Picture a helical surface on the target, greasy in the middle and polar at its rim. The target is the Required for excision 1-B domain-containing protein from Scleractinia, the stony corals, and the binder laid across that surface is a nanobody. The structures and binding outcomes described here are computed, not measured.

Target sequence: MSHKELIKQFFTLQEERVKTYRTFDSGFKEYLESAPDYDFPSYRQLVHDITQKFNKISSDVITIETNFREAGHTSIAELIRRIQLKEKEKLELTAQFQIAQQNSASDPSNESKADETTAVKLSLQKLVDLIVELLEELKYEAEDILLEDT

Starting nanobody: QVQLVESGGGLVQAGGSLRLSCAVSGRTVSSLNSGWFRQAPGKEREFVATITSDEDITLYADSVKGRFTISRDTAKNMVFLQMNSLKIEDTALYYCAVADDGPILLIFFEQAYDYWGQGTQVTVSS

The two are predicted to dock like this:
């Protein structure tokens, strides 16, 4: 697979990651709305499916990173590594956001739990902005490769 | 048969510390996801902390992060919850729970846990 094709594959994998987060967020919302008779079996199946998708995406990104590093494209490989580390943080913050939302929903008059939910949401937004910046930097670093006639 | 017995609860003044212990029998704790949950009077049971079986990944509820530490001792087959800087709001019945391996994104839901202890009471006074 050419370096141009690998860069295109990376951005396709990032789009798949975004779609997977949308499915995850929608499923969690449906789970919370199924109260008081929570539909955990349906949610468990969703989480299993999205976990498999996240794992496959991550494995494919690592392969792309390795190919660029072995080819001497160290700047591109390092940017991909930094994006991958931030995506791991994003998944962890997403879990923390869900914990905060669940705790706030079970105790709705508790201002401290509502404040915690807001704080985690803000942290998640800042991380998303950073990932966007890294993706733009990667596009800039890969510009010559994307213009190659192969 | 997997059985869990919690201990270490009691009465403590705000700002104090307690260490909860959970003795696990019937299964090796290193093969299980382990968690602590708590239930305050009149409220639903809520997630406190969890530690995964194989990578020792830990998750904490924001309300306890930085104050509580989950750990385990595989030689003694025990799970611990070190609770520092205790607040009146931490007053609750604390449960130890374990589960077979499963997706990390589910380990903060009580429905993901297969085996539960009977709980140990923690009461924080002013």
């Amino acid at each position: 697979m050419s370096h141009k094709e690998l860069i295109k594959q990376f951005f396709t994998l990032q789009e798949e990651r975004v779609k997977t987060y949308r499915t995850f967020d929608s499923g969690f919302k449906e789970y919370l709305e199924s109260a008081p008779d929570y539909d955990f079996p349906s949610y468990r199946q969703l989480v299993h499916d999205i976990t498999q998708k996240f794992n496959k995406i991550s494995s494919d990104v690592i392969t792309i990173e390795t190919n660029f590093r072995e080819a001497g494209h160290t700047s591109i490989a390092e940017l991909i590594r930094r994006i991958q580390l931030k995506e791991k943080e994003k998944l962890e913050l997403t879990a923390q956001f869900q914990i905060a939302q669940q705790n706030s929903a079970s105790d709705p008059s508790n201002e401290s739990k509502a404040d915690e939910t807001t704080a985690v949401k803000l942290s998640l937004q800042k991380l998303v902005d950073l990932i966007v910046e890294l993706l733009e930097e990667l596009k800039y670093e890969a510009e010559d490769i994307l213009l190659e006639d192969t | 048969q997997v059985q869990l017995v919690e201990s270490g609860g009691g009465l403590v003044q705000a700002g104090g510390s307690l260490r909860l212990s959970c003795a696990v029998s019937g299964r090796t704790v290193s093969s299980l996801n382990s968690g602590w949950f708590r239930q305050a009077p009149g409220k639903e049971r809520e997630f406190v902390a969890t530690i995964t079986s194989d990578e020792d990944i830990t998750l904490y509820a924001d309300s306890v992060k930085g104050r509580f530490t989950i750990s385990r001792d595989t030689a003694k087959n025990m799970v611990f919850l070190q609770m520092n800087s205790l607040k009146i709001e931490d007053t609750a019945l604390y449960y130890c729970a374990v589960a077979d391996d499963g997706p990390i994104l589910l380990i903060f839901f009580e429905q993901a846990y297969d085996y539960w202890g009977q709980g140990t009471q923690v009461t924080v006074s002013s």

Residues are numbered sequentially along each chain, not by an antibody scheme. On the target, Phe24, Phe28, Phe40, Val47, Leu91, Ala95 and Ile99 supply the grease; Tyr31, Tyr43, Arg44, Gln98, Gln102 and Glu116 add polar or charged groups. The starting nanobody relies on its long third loop, CDR3. Leu105 touches the target's Phe24, Val47 and Leu91; Leu106 sits against Phe40, Tyr43, Arg44 and Val47; Phe108 meets Ala95, Gln98 and Ile99; Phe109 lies among Phe28, Tyr31, Phe40, Tyr43 and Gln102. Gln111 hydrogen-bonds to Tyr31. From the framework, Phe47 reaches Ile99. This design is the first baseline, and each substitution is judged against the baseline of its moment.

## Round 1: Leu106Phe

Leu106 in CDR3 already touches four target residues. Would a larger, aromatic side chain do more there? Leu106Phe ranks far lower, and the baseline stays. Leucine's contacts with Phe40, Tyr43, Arg44 and Val47 have no reliable replacement, because the model finds no trustworthy placement for the variant. Perhaps phenylalanine is too big for this spot.

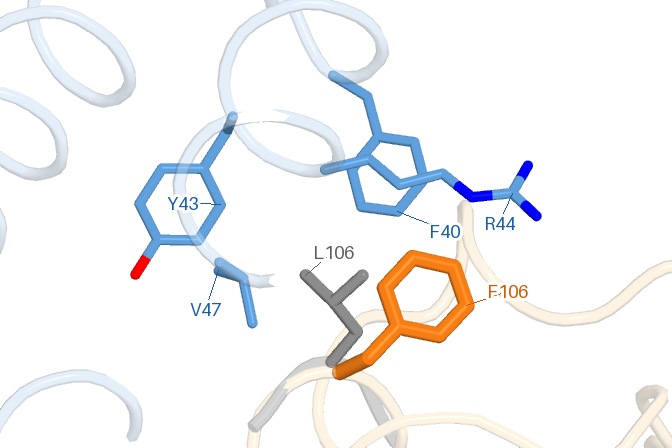
Leu106Phe in close-up, with the old side chain gray, the new one orange and the target's Phe40, Tyr43, Arg44 and Val47 blue. The close-ups each come from a single predicted structure, whose polar contacts are dashed; the text follows the consensus of the predictions, so the two can differ.

## Round 2: Leu106Asn

If not bigger, then smaller and polar? With Leu106Asn, predicted affinity falls steeply, so the baseline is unchanged. Again the leucine's four neighbors are known, but the asparagine's are not, since its predicted pose is unreliable. A likely reason is that a polar amide is a poor substitute for grease beside Phe40 and Val47.

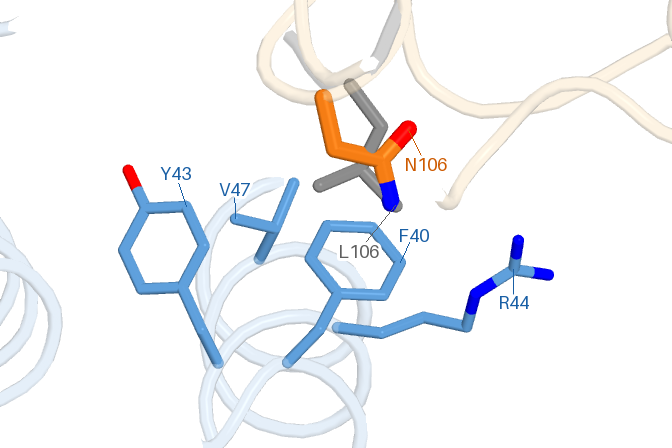
Leu106Asn in close-up, beside the target's Phe40, Tyr43, Arg44 and Val47.

## Round 3: Leu105Pro and Gln111Leu

What happens when two CDR3 positions change together, Leu105Pro and Gln111Leu? The pair is expected to be a much weaker binder and is not kept. Before, Leu105 touches Phe24, Val47 and Leu91, while Gln111 hydrogen-bonds to Tyr31 and rests on Phe40. Afterward no dependable pose remains. Leucine at 111 cannot make a side-chain hydrogen bond, which may hurt, but the round cannot divide the blame.

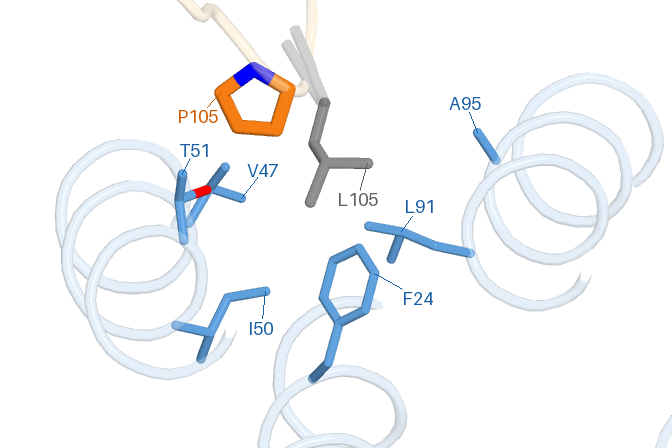
Leu105Pro laid onto the earlier design's pose, near the target's Phe24, Val47, Ile50, Thr51, Leu91 and Ala95.

## Round 4: Leu105Ile

Can isoleucine, leucine's close relative, stand in at 105? Leu105Ile is inferior by the score, plainly though not drastically, and the baseline holds. Yet the new side chain touches the same Phe24, Val47 and Leu91, and the binder's Pro103 even gains contact with Val47. These contacts do not explain the loss.

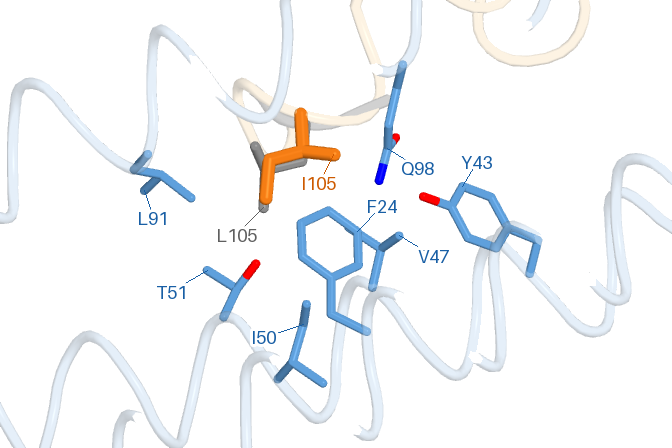
Leu105Ile in close-up, among the target's Phe24, Tyr43, Val47, Ile50, Thr51, Leu91 and Gln98.

## Round 5: Phe109His

Phe109 sits in an aromatic neighborhood. Does it matter if the ring becomes a more polar one? Phe109His ranks higher, a clear gain, and becomes the new baseline. His109 still lies against Phe28, Tyr31, Phe40 and Tyr43, and it now hydrogen-bonds to Gln102, which phenylalanine's side chain could only touch. Elsewhere, Pro103 meets Val47, the backbone of Phe108 hydrogen-bonds to Gln102, and Ala112 meets Phe40. Histidine probably suits the site by being both aromatic and polar.

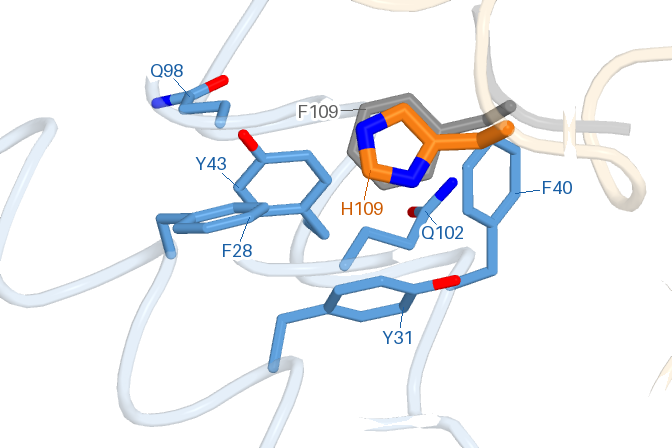
Phe109His in close-up, with the target's Phe28, Tyr31, Phe40, Tyr43, Gln98 and Gln102.

## Round 6: Pro103Ile and Phe108Glu

Now Pro103Ile comes with Phe108Glu: can this part of CDR3 accept a fresh hydrophobe and a negative charge? Predicted affinity drops sharply, and the design with His109 remains the baseline. Pro103 had touched Val47; Phe108 had covered Ala95, Gln98 and Ile99. No credible pose shows what replaces them. A charge facing Ala95 and Ile99 is a plausible culprit, but the two substitutions are not separated here.

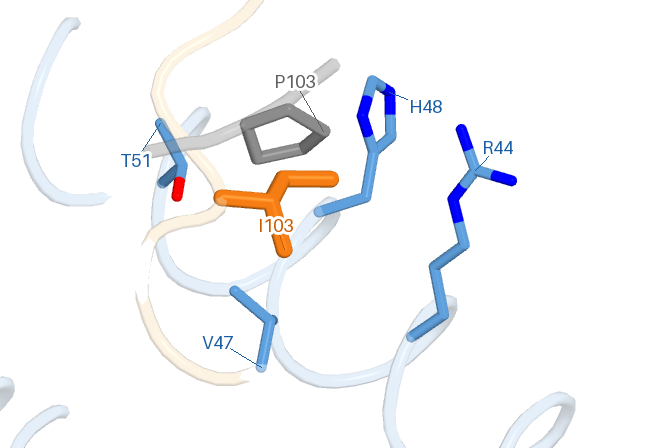
Pro103Ile in close-up, near the target's Arg44, Val47, His48 and Thr51.

## Round 7: Gly102Arg

What does a long, positively charged side chain add at position 102, also in CDR3? For Gly102Arg, the predicted ranking is essentially level, and the substitution is not carried forward. Gly102 has no lasting contact with the target, and neither does Arg102. With nothing gained or lost at the surface, a flat result is unsurprising.

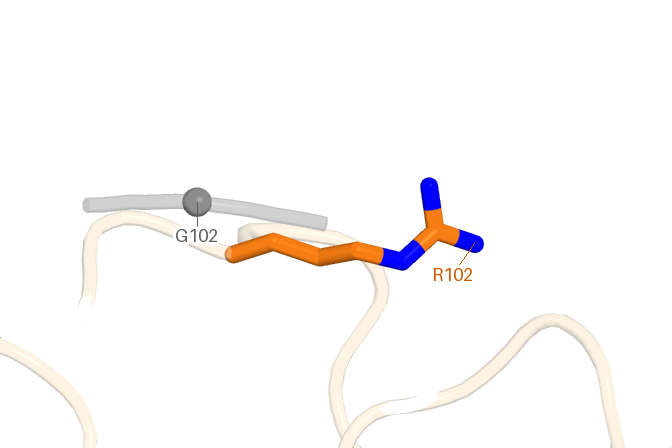
Gly102Arg in close-up, where no target residue lies close enough to be drawn.

## Round 8: Leu105Asn

Position 105 returns: can it be polar? Leu105Asn is expected to be a far weaker binder, and the baseline stands. In this baseline Leu105 touches Phe24 and Leu91, both greasy. The asparagine has no pose worth reading, but its polarity is a reasonable suspect.

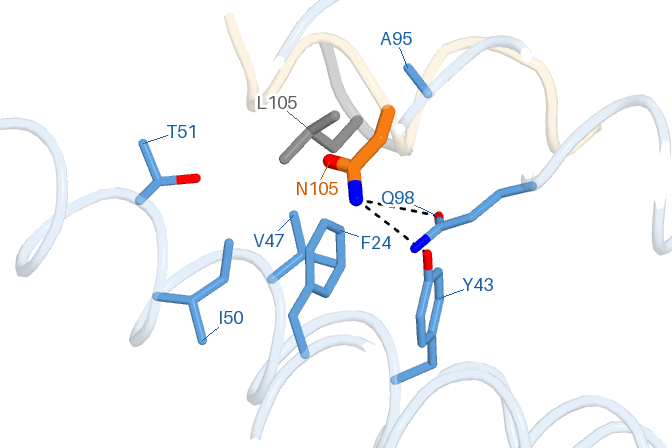
Leu105Asn in close-up, near the target's Phe24, Tyr43, Val47, Ile50, Thr51, Ala95 and Gln98.

## Round 9: Phe108Met

Methionine is greasy too, so could it replace the ring at 108? Phe108Met is inferior by the score, by a plain margin, and is dropped. Met108 keeps Ala95 and Ile99 but loses Gln98 and the backbone hydrogen bond to Gln102. Nearby, His109 lets go of Phe28 and Ala112 of Phe40. The flat aromatic ring may simply cover this patch better.

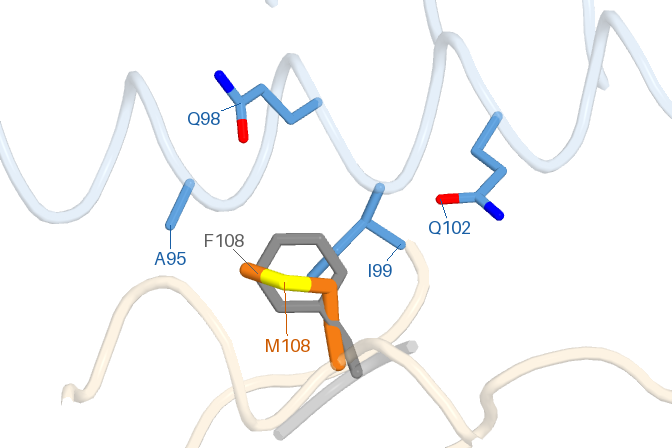
Phe108Met in close-up, with the target's Ala95, Gln98, Ile99 and Gln102.

## Round 10: Leu59Ser, Leu105Trp and Phe108Tyr

Three substitutions arrive at once: Leu59Ser in CDR2, with Leu105Trp and Phe108Tyr in CDR3. Can larger or more polar rings make up for a smaller CDR2 residue? The trio ranks far lower, leaving the baseline alone. Leu59 had only light contact with Gln96 and Ile99, whereas Leu105 and Phe108 held the hydrophobic patches described above. The variant's pose is not reliable, so none of the three can be singled out.

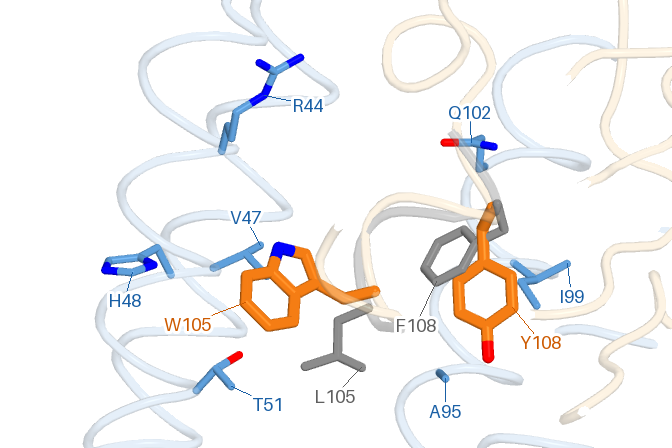
Leu105Trp and Phe108Tyr laid onto the earlier design's pose, near the target's Arg44, Val47, His48, Thr51, Ala95, Ile99 and Gln102.

## Round 11: Pro103Ile

How does Pro103Ile behave without Phe108Glu? It comes out about even by the predicted ranking, and the baseline is kept. Ile103 leaves Val47 for His48 and Thr51. The binder's Asp101 gains a salt bridge with Arg44 and a hydrogen bond to His48, but Lys43 loses its contact with the target's Asp107, and Phe108's backbone loses Gln102. Gains and losses may cancel. The result also shifts suspicion for round 6 toward Phe108Glu, or toward the pairing.

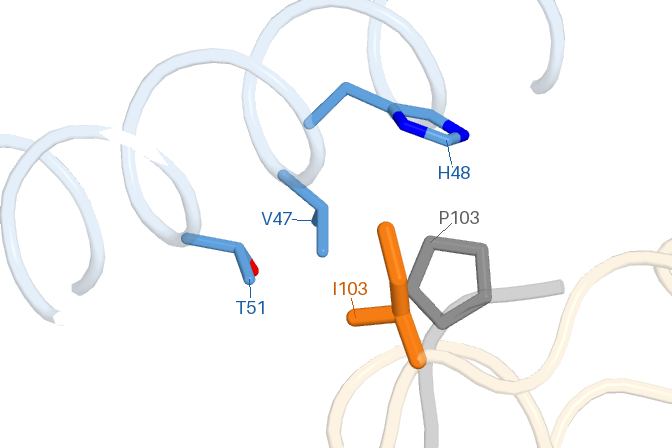
Pro103Ile in close-up, with the target's Val47, His48 and Thr51.

## Round 12: Pro103Thr and Leu105Phe

Next, Pro103Thr pairs with Leu105Phe. Is an aromatic ring welcome at 105, where other replacements have struggled? The pair is predicted to bind far more strongly and becomes the new baseline. Thr103 makes only light contact with Val47, less than proline did. Phe105, however, reaches Phe24, Val47, Leu91, Thr94 and Ala95, where leucine met only Phe24 and Leu91. The larger ring's wider reach probably helps, though the pair was never split.

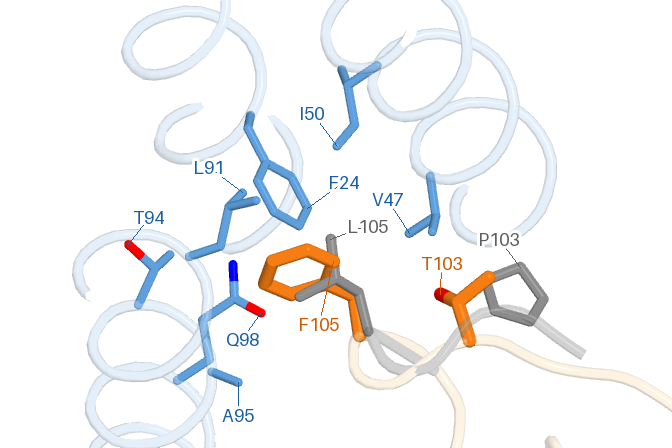
Leu105Phe and Pro103Thr in close-up, with the target's Phe24, Val47, Ile50, Leu91, Thr94, Ala95 and Gln98.

## Round 13: Glu55Asp, Asp101Glu and Ile107Ser

Here Glu55Asp in CDR2 joins Asp101Glu and Ile107Ser in CDR3. None of the original residues has a steady target contact, so can changing them matter? The trio is superior by the score, a clear step up, and is carried forward. Glu101 now forms a salt bridge with Arg44, while Asp55 and Ser107 still touch nothing steadily. Ile57 and Ile104 gain Glu92, and Thr103 settles on Val47; against that, Glu46 loses its salt bridge with Lys113, and Phe108's backbone loses Gln102. Opposite charges at 101 and Arg44 may help, but the three substitutions share the credit.

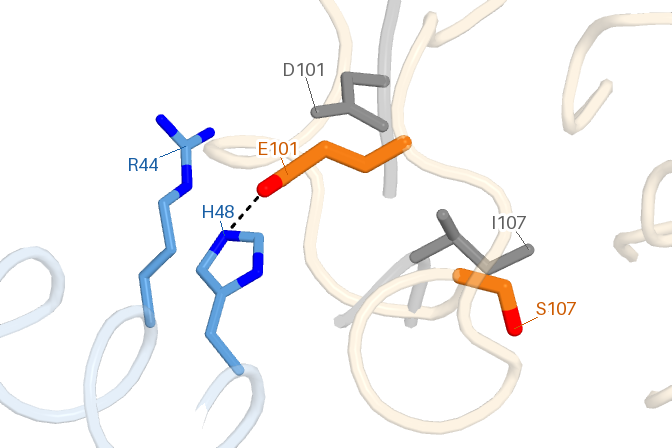
Asp101Glu and Ile107Ser in close-up, near the target's Arg44 and His48.

## Round 14: Leu106Gln and Gln111Tyr

Could Leu106Gln and Gln111Tyr together build a more polar, more aromatic edge? Predicted affinity falls by a wide margin, and the baseline survives. Gln106 keeps Phe40 and Val47 but loses Tyr43 and Arg44. Tyr111 touches Tyr38 and Phe40, giving up hydrogen bonds to Tyr31 and, through its backbone, to Arg44. Glu101's salt bridge disappears as well. New hydrogen bonds, including one between His109 and the target's Tyr31, do not make up the difference. Polarity at 106 is again a likely burden, though not an isolated one.

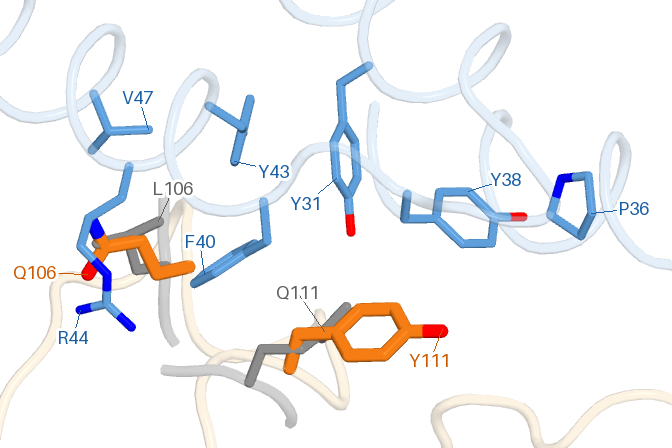
Leu106Gln and Gln111Tyr in close-up, with the target's Tyr31, Pro36, Tyr38, Phe40, Tyr43, Arg44 and Val47.

## Round 15: Ser31Thr, Glu101Asp and Thr103Ser

How finely tuned are the small details? Ser31Thr in CDR1, with Glu101Asp and Thr103Ser in CDR3, ranks about level with the baseline, which stays in place. Position 31 has no steady contact before or after. Asp101 keeps the salt bridge with Arg44 and adds a hydrogen bond to His48, while Ser103 touches Val47 and Thr51 only lightly. Retaining the negative charge may be what keeps the balance.

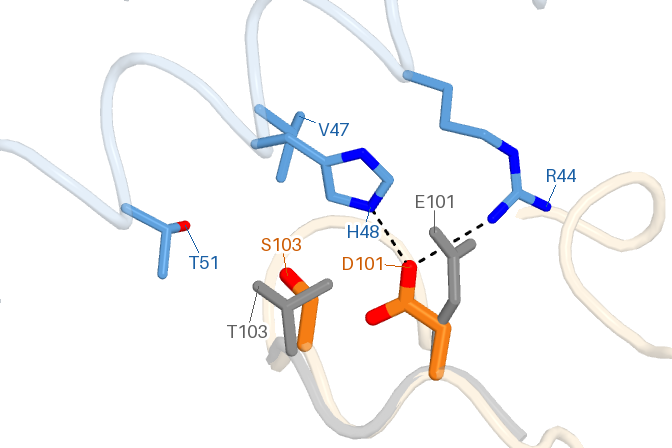
Glu101Asp and Thr103Ser in close-up, with the target's Arg44, Val47, His48 and Thr51.

## Round 16: Asp54Gly and Glu101Asp

Does Glu101Asp fare differently beside Asp54Gly in CDR2? No real change is predicted, and the baseline is retained. Asp101 again pairs with Arg44 and hydrogen-bonds to His48; position 54 touches nothing steadily either way. Phe108's backbone regains Gln102, but Ile57 and Ile104 lose Glu92, and Thr103 loses Val47. These exchanges may offset one another.

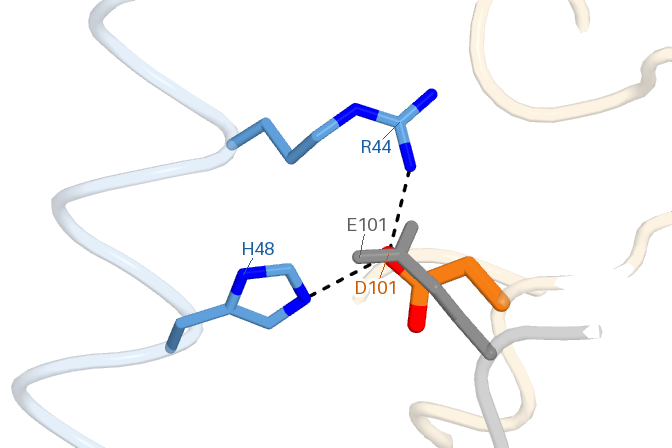
Glu101Asp in close-up, near the target's Arg44 and His48.

## Round 17: Leu106Ile and His109Arg

Can Leu106Ile and His109Arg trade shape for extra hydrogen bonds? The pair is expected to be a much weaker binder, so the baseline remains. Ile106 keeps Phe40, Tyr43 and Val47 but loses Arg44. Arg109 touches Phe28, Tyr31, Phe40 and Tyr43 and hydrogen-bonds to Tyr43 and Gln102, seemingly a rich set. Yet Glu101's salt bridge with Arg44 is gone, as are the contacts of Ile57 with Glu92 and Thr103 with Val47. The added positive charge may be unfavorable near Arg44, but the contacts alone do not settle it.

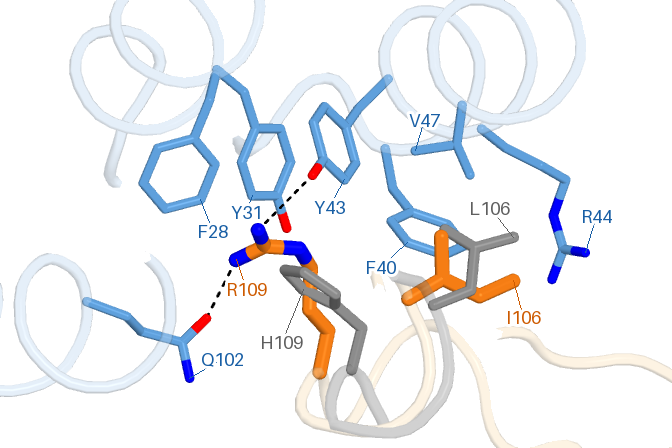
His109Arg and Leu106Ile in close-up, with the target's Phe28, Tyr31, Phe40, Tyr43, Arg44, Val47 and Gln102.

## What this target wants

The overall best is the design carried forward from round 13, predicted to be a far stronger binder than the start. It combines Phe109His, Pro103Thr, Leu105Phe, Glu55Asp, Asp101Glu and Ile107Ser.

Final nanobody: QVQLVESGGGLVQAGGSLRLSCAVSGRTVSSLNSGWFRQAPGKEREFVATITSDDDITLYADSVKGRFTISRDTAKNMVFLQMNSLKIEDTALYYCAVADEGTIFLSFHEQAYDYWGQGTQVTVSS

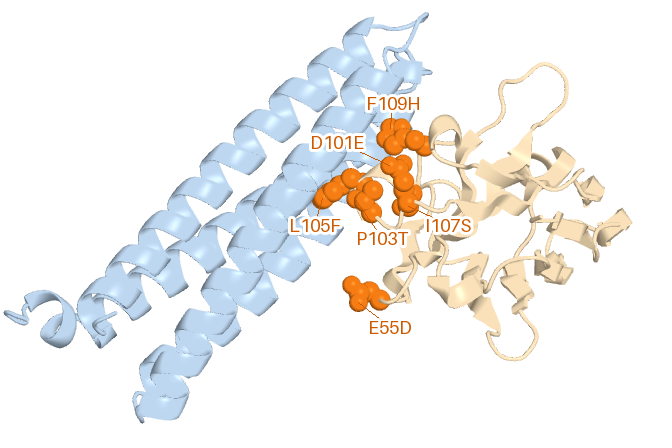
The whole final complex, with the target pale blue, the binder pale orange and the side chains that differ from the start shown as orange spheres.

The predictions favor a CDR3 that covers the greasy patch and places polar groups at its edge. Position 105 carries much of the interface and wants a hydrophobe: phenylalanine looks best, though it arrived with Pro103Thr, while asparagine fares far worse and even isoleucine loses ground. Position 106 wants leucine; phenylalanine and asparagine each rank far lower alone, and glutamine and isoleucine do so in company. Position 108 favors phenylalanine over methionine, and glutamate or tyrosine there appear only in losing combinations.

At 109, histidine improves on phenylalanine, probably by adding polarity to an aromatic ring; arginine is doubtful, having been tried only with Leu106Ile. At 101, a negative charge facing the target's Arg44 seems useful, and aspartate and glutamate look interchangeable in the later rounds, though never compared alone. Position 103 seems forgiving: proline and isoleucine come out about equal, and threonine and serine appear in combinations that hold up. Gln111 is best left alone, since both combinations that replace it lose badly, though neither isolates it. Phe47 still covers Ile99 and was never varied, so its importance remains open, as does that of Asp62, which sits close to the like-charged Glu116.

What should a designer avoid? Above all, polar side chains at 105 and 106, and the assumption that more contacts or hydrogen bonds must mean stronger predicted binding.